Shaping a nanobody against a Bacillota macroH2A1-like protein domain

The target is the putative phosphatase C-terminal domain of a histone macro H2A1-like protein from Bacillota. Its site is a largely helical surface, with a hydrophobic center bordered by loops and charged side chains.

Target sequence: MDYKPSKTTALAFAFALELDVDETKDFIGRAGFALSHSSKFDVIVEYFLVNRNYDVFELNEVLFAFDQPLIGA

Starting nanobody: QVQLVESGGGLVQAGGSLRLSCAASGYTDSILIVGWYRQAPGKERELVAGILLEGDLTYYADSVKGRFTISRDNAKNTVYLQMNSLKPEDTAVYYCAAQLEGRSGLDYWGQGTQVTVSS

Predicted structure:
């Protein structure tokens, strides 16, 4: 059975490589994931990507405040 | 600590091929992400390709898509960049970089290997 990464792991990749929002959507899309405007997690992640803020500690503080899964956890 | 050493660079004619290697040593079990970057003189360093070692999910910059392939050999703790159909604009110093599991950003970088493509 081939292991597939979780969405949070795929996003950790995008943040580590500092992919822009379009590159990130293309990358996670090839892994079967998307960023939706109807999910708090996805909206927060996209906000950081649009602003080119790749500080995962800051991202995780915001995610935690909204009871969302953390990146790299 | 982790150390990364690139090899395989050199001089090649346009249309040729090279395979770069990024050999990792030290505490390598926690390496999660490896990226290949390049920097041409007078330009900013740019991402070329990356691999998420968990599941072998890969990324390629548009400029190299279809020509370059990133892969790995876990037994040798080595990540490769196979570069085909090389163009003069691929001339640069190529660096590999790694992120360890639980870290933020690419903490470990190699010294670089020169790739020169003559027309």
């Amino acid at each position: 059975m081939d292991y597939k990464p979780s969405k949070t792991t795929a996003l950790a990749f995008a943040f580590a490589l500092e992919l822009d929002v379009d590159e990130t959507k293309d990358f996670i899309g090839r892994a079967g994931f998307a960023l939706s405007h109807s999910s708090k997690f996805d909206v927060i992640v996209e906000y950081f990507l649009v602003n080119r803020n790749y500080d995962v500690f800051e991202l995780n503080e915001v995610l935690f405040a909204f009871d969302q899964p953390l990146i790299g956890a | 600590q982790v150390q990364l050493v690139e090899s395989g660079g050199g001089l090649v004619q346009a249309g040729g091929s090279l395979r770069l290697s990024c050999a990792a040593s030290g505490y390598t079990d926690s390496i999660l992400i490896v990226g290949w970057y390049r920097q041409a003189p007078g330009k900013e360093r740019e991402l070329v390709a990356g691999i998420l070692l968990e599941g072998d999910l890969t990324y390629y910059a548009d400029s190299v898509k279809g020509r370059f392939t990133i892969s790995r050999d876990n037994a040798k703790n080595t990540v490769y960049l196979q570069m085909n159909s090389l163009k003069p604009e691929d001339t640069a110093v190529y660096y590999c970089a790694a992120q360890l599991e639980g870290r933020s950003g690419l903490d470990y970088w190699g010294q670089g290997t020169q790739v020169t493509v003559s027309s």

At the start, the nanobody's Ile33 in CDR1 and Leu52 and Tyr59 in CDR2 gather around target Phe13. Binder Leu57 lies against target Phe27 and Ala31, while binder Leu47 and Leu106 meet target Leu17. Each step mutates the best design so far, called the reference, and is compared with it. All structures and outcomes come from computer prediction, not from experiment.

Step 1 changes Gly50 to Thr in CDR2 and Gly105 to Lys in CDR3. Gly50 grazes target Phe13 and Leu17, while Gly105 has no consistent partner. The variant ranks far worse. It cannot be placed reliably on the target, so there are no new contacts to read. A side chain at position 50 may crowd the center of the interface, though the lysine could also be responsible.

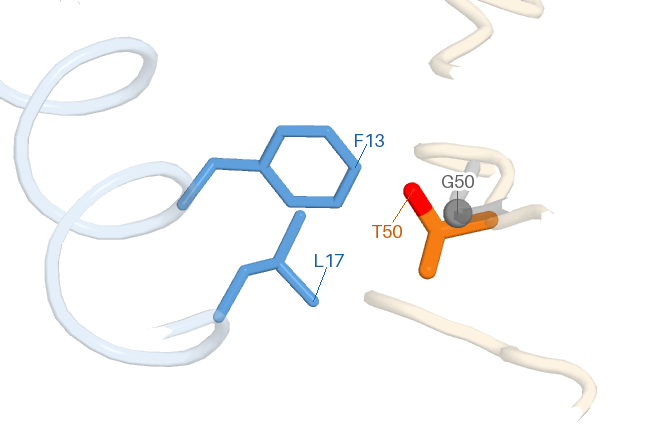
Gly50 to Thr beside target Phe13 and Leu17, with the old residue in gray, the new one in orange and the target in blue. The close-ups each come from a single predicted structure, whose polar contacts are dashed; the text follows the consensus of the predictions, so the two can differ.

Step 2 combines Leu32 to Ile in CDR1 with Gln99 to Lys and Arg103 to Ser in CDR3. Of the old residues, only Gln99 reaches the target, brushing Ala16. Predicted binding is improved, and all three mutations enter the reference. Lys99 sits more firmly on target Ala16, Ser103 skims target Phe57, and Ile32 stays out of contact. The closer CDR3 fit may help, but CDR2 both gains and loses contacts, and no single mutation can take the credit.

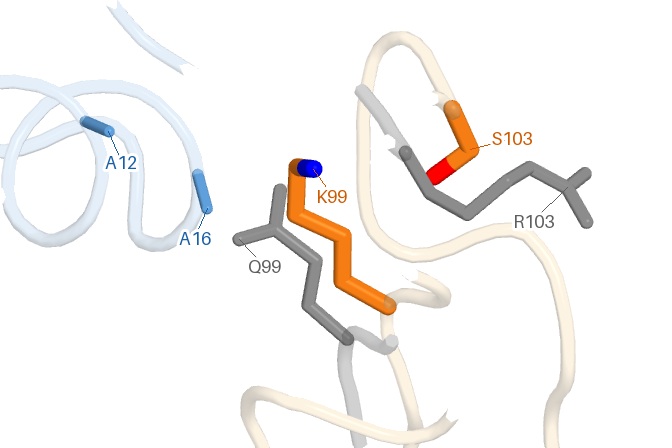
Gln99 to Lys and Arg103 to Ser, with target Ala12 and Ala16.

Step 3 changes only Asp56 to Gly, at a CDR2 position with no lasting target contact. The calculation favors it, and the glycine is kept. Its faint touch on target Met1 hardly explains the gain. Perhaps the loop settles more easily without the aspartate.

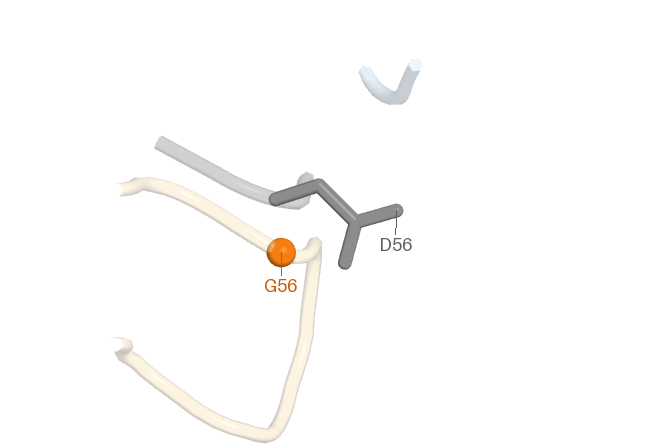
Asp56 to Gly, with no target residue near enough to show.

Step 4 pairs Gly56 to Val with Leu57 to Met. Gly56 sits at the fringe near target Met1, whereas Leu57 now rests on target Pro5, Phe13 and Phe27. The result is a poorer predicted binder. Val56 finds no regular partner, while Met57 keeps the leucine's contacts and adds target Ala10. The cost may lie in methionine's flexibility or in a branched valine straining the loop.

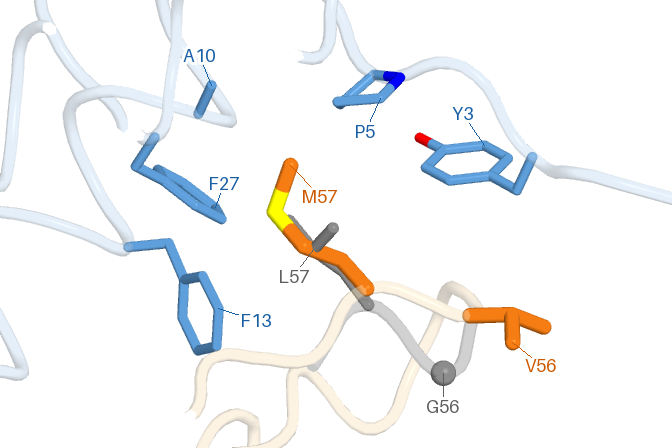
Leu57 to Met and Gly56 to Val, with target Tyr3, Pro5, Ala10, Phe13 and Phe27.

Step 5 makes Tyr59 to Thr and Ser104 to Thr. Tyr59 spans target Phe13, Leu17, Leu19 and Phe27, and Ser104 in CDR3 leans on target Phe57. The predicted effect is negative. Thr59 retains only Phe13, and Thr104 just brushes target Val56 and Phe57. Threonine is probably too short to replace the ring at 59, although packing loosens at both positions.

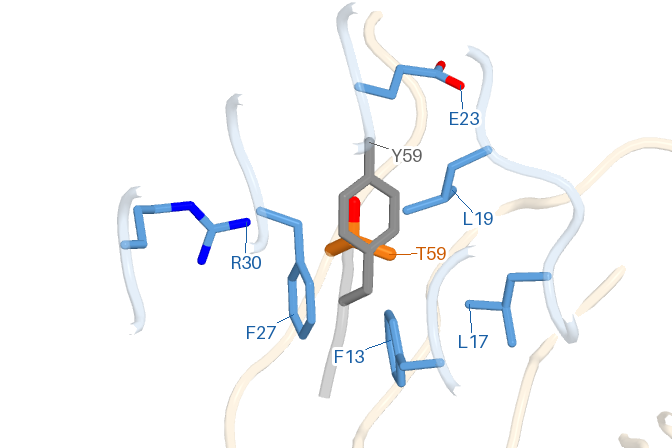
Tyr59 to Thr among target Phe13, Leu17, Leu19 and Phe27.

Step 6 stays in CDR2, with Gly50 to Ser, Leu52 to Ile and Thr58 to Ala. Leu52 presses on target Phe13, which Gly50 and Thr58 touch only lightly. Predicted binding is sharply reduced, and no dependable arrangement of the complex emerges. As in step 1, a lack of room at position 50 is plausible, but the accompanying mutations leave it unproven.

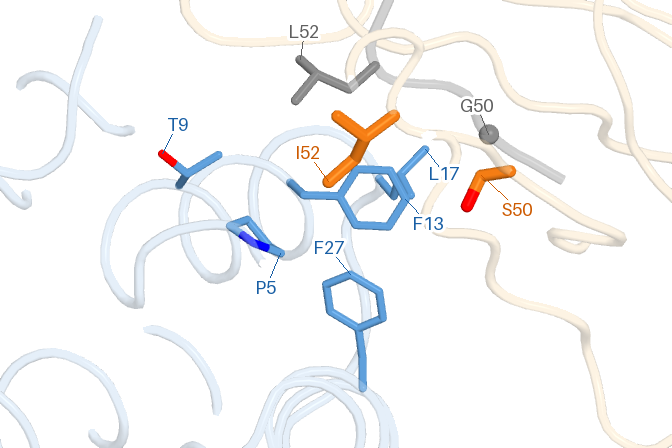
Leu52 to Ile and Gly50 to Ser, with target Pro5, Thr9, Phe13 and Leu17.

Step 7 introduces aromatic rings through Leu52 to Tyr, Leu57 to Tyr and Ser103 to Phe. Both leucines contact target Phe13, and Ser103 skims target Phe57. The calculation strongly disfavors the set. Tyr52 adds target Thr9, Tyr57 keeps the leucine's partners, and Phe103 merely grazes target Ala73. These contacts do not explain so large a drop, though rigid rings may fit less comfortably than leucines.

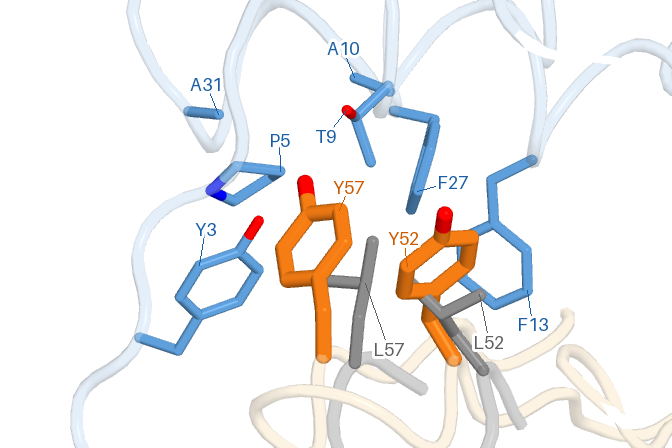
Leu57 to Tyr and Leu52 to Tyr, with target Pro5, Thr9, Phe13 and Phe27.

Step 8 combines Glu54 to Asp in CDR2 with two reversions, Lys99 to Gln and Ser103 to Arg. Glu54 has no stable contact in this reference, Lys99 lies on target Ala16, and Ser103 is near target Phe57. Predicted binding is essentially unchanged, so the reference stands. Gln99 eases away from Ala16, and neither Asp54 nor Arg103 engages the target. The CDR3 contacts gained in step 2 therefore seem to matter little at this stage.

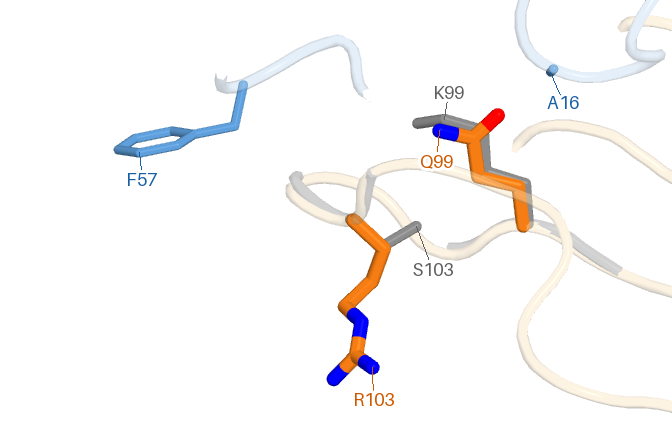
Lys99 to Gln and Ser103 to Arg, with target Ala16 and Phe57.

Step 9 changes Ile33 to Met and Tyr59 to Ile. Both old residues bear on target Phe13, and the tyrosine also covers target Leu17, Leu19 and Phe27. This design ranks much worse, with no trustworthy placement on the target. Reshaping two neighbors of Phe13 at once probably disrupts the hydrophobic core of the interface.

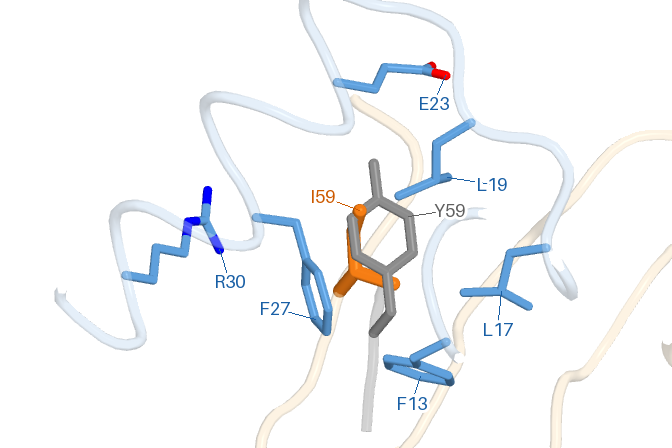
Tyr59 to Ile, facing target Phe13, Leu17, Leu19 and Phe27.

Step 10 makes Gly56 to Pro and Ser103 to Thr, replacing residues that lightly touch target Met1 and Phe57, respectively. The predicted effect is positive, and both are carried forward. Pro56 brushes target Tyr3, neighboring binder Leu57 now packs against that ring, and Thr103 grazes target Phe57 and Ala73. Proline restricts the backbone and may hold CDR2 in a useful shape, though it is not tested alone.

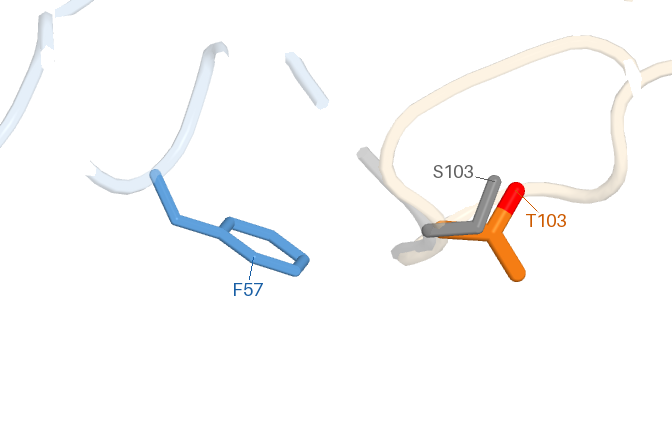
Ser103 to Thr near target Phe57.

Step 11 pairs Thr103 to Ser with Ser104 to Asn. Thr103 has only its glancing contacts, while Ser104 rests on target Phe57. The pair gives a better predicted binder, which becomes the reference. Ser103 touches the same residues as the threonine. Asn104, however, lies against target Asp55 and Phe57 and hydrogen bonds to Asp55 and to the target backbone at Val56 and Phe57. Its amide can both donate and accept hydrogen bonds, making this network the likeliest source of the gain.

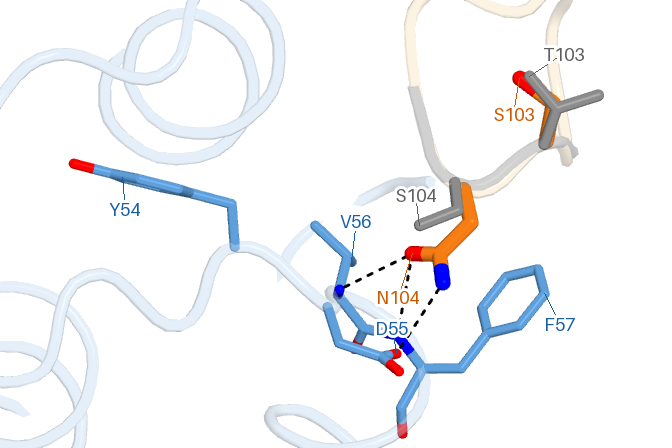
Ser104 to Asn and Thr103 to Ser, with target Tyr54, Asp55, Val56 and Phe57.

Step 12 brings in Leu52 to Asp and Tyr59 to His, where both old side chains flank target Phe13. Predicted binding is reduced. Asp52 still meets Phe13, and His59 keeps target Phe13, Leu19 and Phe27 but loses Leu17. A charge beside a phenyl ring and a smaller, more polar ring at 59 probably both suit this oily patch less well.

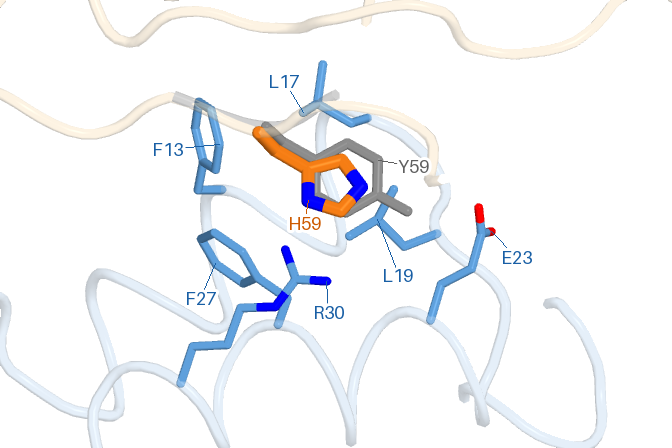
Tyr59 to His, with target Phe13, Leu17, Leu19 and Phe27.

Step 13 changes Pro56 to Trp, Leu57 to Asn and Tyr59 to Trp. Pro56 skims target Tyr3, Leu57 covers target Tyr3, Pro5, Phe13 and Phe27, and Tyr59 lies across the hydrophobic center. The predicted effect is strongly negative. Asn57 loses Tyr3 and Phe13, Trp59 trades target Leu17 for Glu23, and Trp56 scarcely reaches target Asp2. Poorer nonpolar packing at 57 and 59 may outweigh the contacts gained elsewhere.

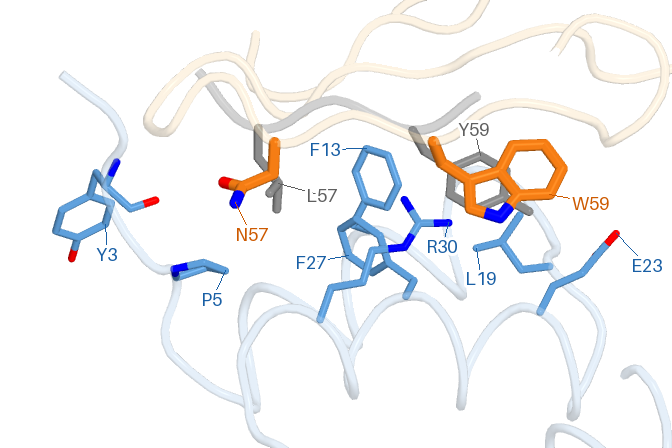
Tyr59 to Trp and Leu57 to Asn, with target Tyr3, Pro5, Phe13, Glu23 and Phe27.

Step 14 makes Lys99 to Ile and Ser103 to Asn. By now Lys99 both contacts target Ala16 and hydrogen bonds to the backbone of target Ala73, which Ser103 also brushes. The variant is a much poorer predicted binder. Ile99 keeps Ala16 but not the hydrogen bond, Asn103 loses touch with the target, and a backbone bond between binder Gly102 and Ala73 disappears. Losing these links could explain the contrast with step 8, when Lys99 had no such bond to give up.

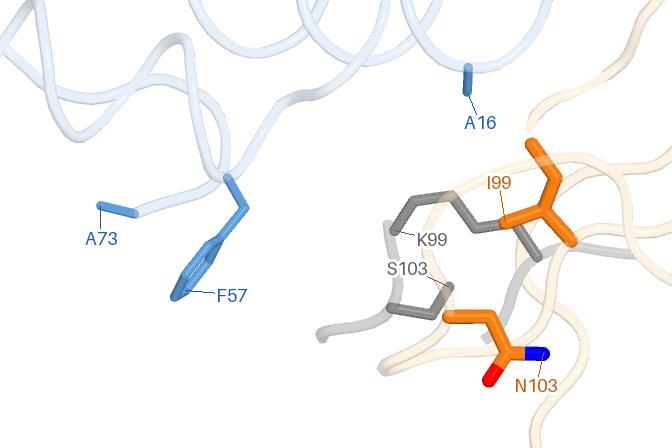
Lys99 to Ile and Ser103 to Asn, with target Ala16, Phe57 and Ala73.

Step 15 combines Leu57 to Pro with Asn104 to Ser. The leucine bridges target Tyr3, Pro5, Phe13 and Phe27, and the asparagine bonds to the target from Asp55 to Phe57. Predicted binding is greatly reduced. Pro57 gives up Tyr3 and Phe13, Ser104 meets Phe57 without the hydrogen bonds, and binder Gly102 again loses its bond to target Ala73. The CDR2 and CDR3 anchors seem to weaken together.

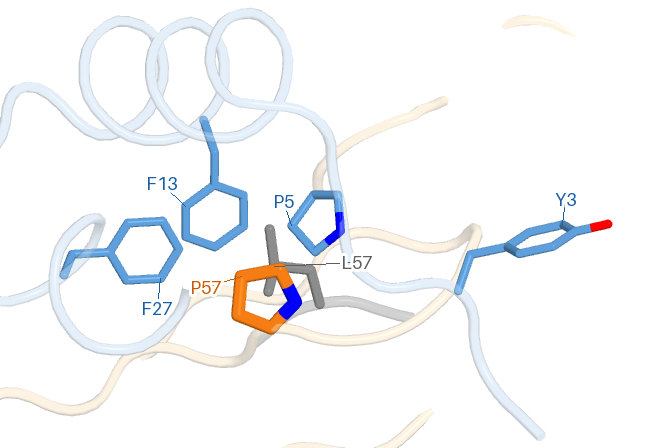
Leu57 to Pro beside target Tyr3, Pro5, Phe13 and Phe27.

Step 16 introduces Ile51 to Thr and Leu57 to Phe in CDR2, plus Glu101 to Asp in CDR3. Ile51 grazes target Phe13, Leu57 sits firmly against it, and Glu101 brushes target Ala73. The combination ranks far worse. Thr51 and Asp101 keep their light contacts, and the new phenylalanine adds target Ala31. However, binder Tyr59 comes off Phe13, and framework Tyr37 loses a hydrogen bond to the backbone of target Leu17. The larger ring may shift the nanobody away from the center of the site, even as binder Glu54 gains a bond to target Tyr3.

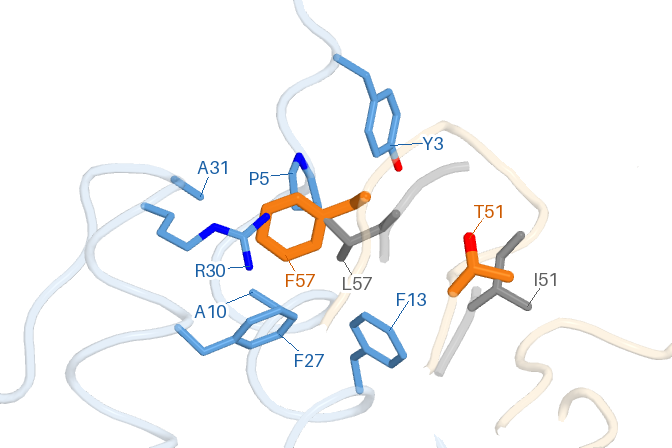
Leu57 to Phe and Ile51 to Thr, with target Tyr3, Pro5, Phe13, Phe27 and Ala31.

The best design overall comes from step 11. It ranks far better than the start, has a confidently predicted interface, and carries Leu32 to Ile, Asp56 to Pro, Gln99 to Lys, Arg103 to Ser and Ser104 to Asn.

Final sequence: QVQLVESGGGLVQAGGSLRLSCAASGYTDSIIIVGWYRQAPGKERELVAGILLEGPLTYYADSVKGRFTISRDNAKNTVYLQMNSLKPEDTAVYYCAAKLEGSNGLDYWGQGTQVTVSS

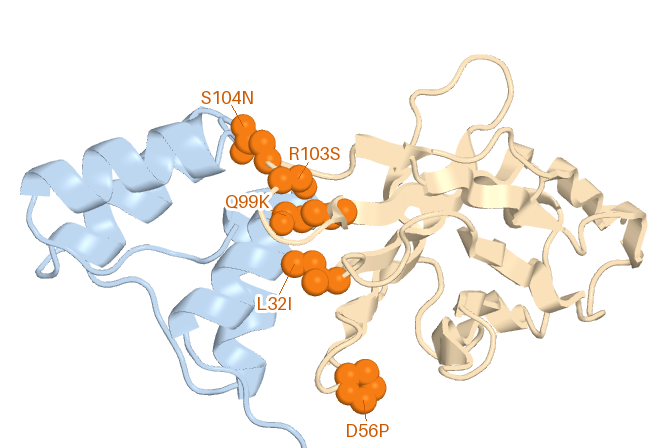
The final complex, with the target in pale blue, the binder in pale orange and side chains that differ from the start as orange spheres.

The predictions favor a binder that keeps a close hydrophobic fit around target Phe13, Leu17 and Phe27. That means aliphatic side chains at binder Ile33, Leu52 and Leu57 and a tyrosine at 59, supported by framework Tyr37 and Leu47. The gains come at the rim. Position 56 does better with glycine than aspartate, and the best design has proline there. In CDR3, the favored arrangement is polar, with Asn104 bonding to the target from Asp55 to Phe57, and Lys99 and the Gly102 backbone holding target Ala73. A small serine or threonine fits at 103.

The calculation disfavors designs that add a side chain at binder position 50, put bulky or polar residues at 52 or 57, replace Tyr59, or break the CDR3 hydrogen bonds. Each of these warnings rests on combined mutations, so they describe patterns and do not isolate causes. Touching more of the target is not enough by itself, since methionine and phenylalanine at 57 both reach further than leucine, and both appear in poorer predicted binders.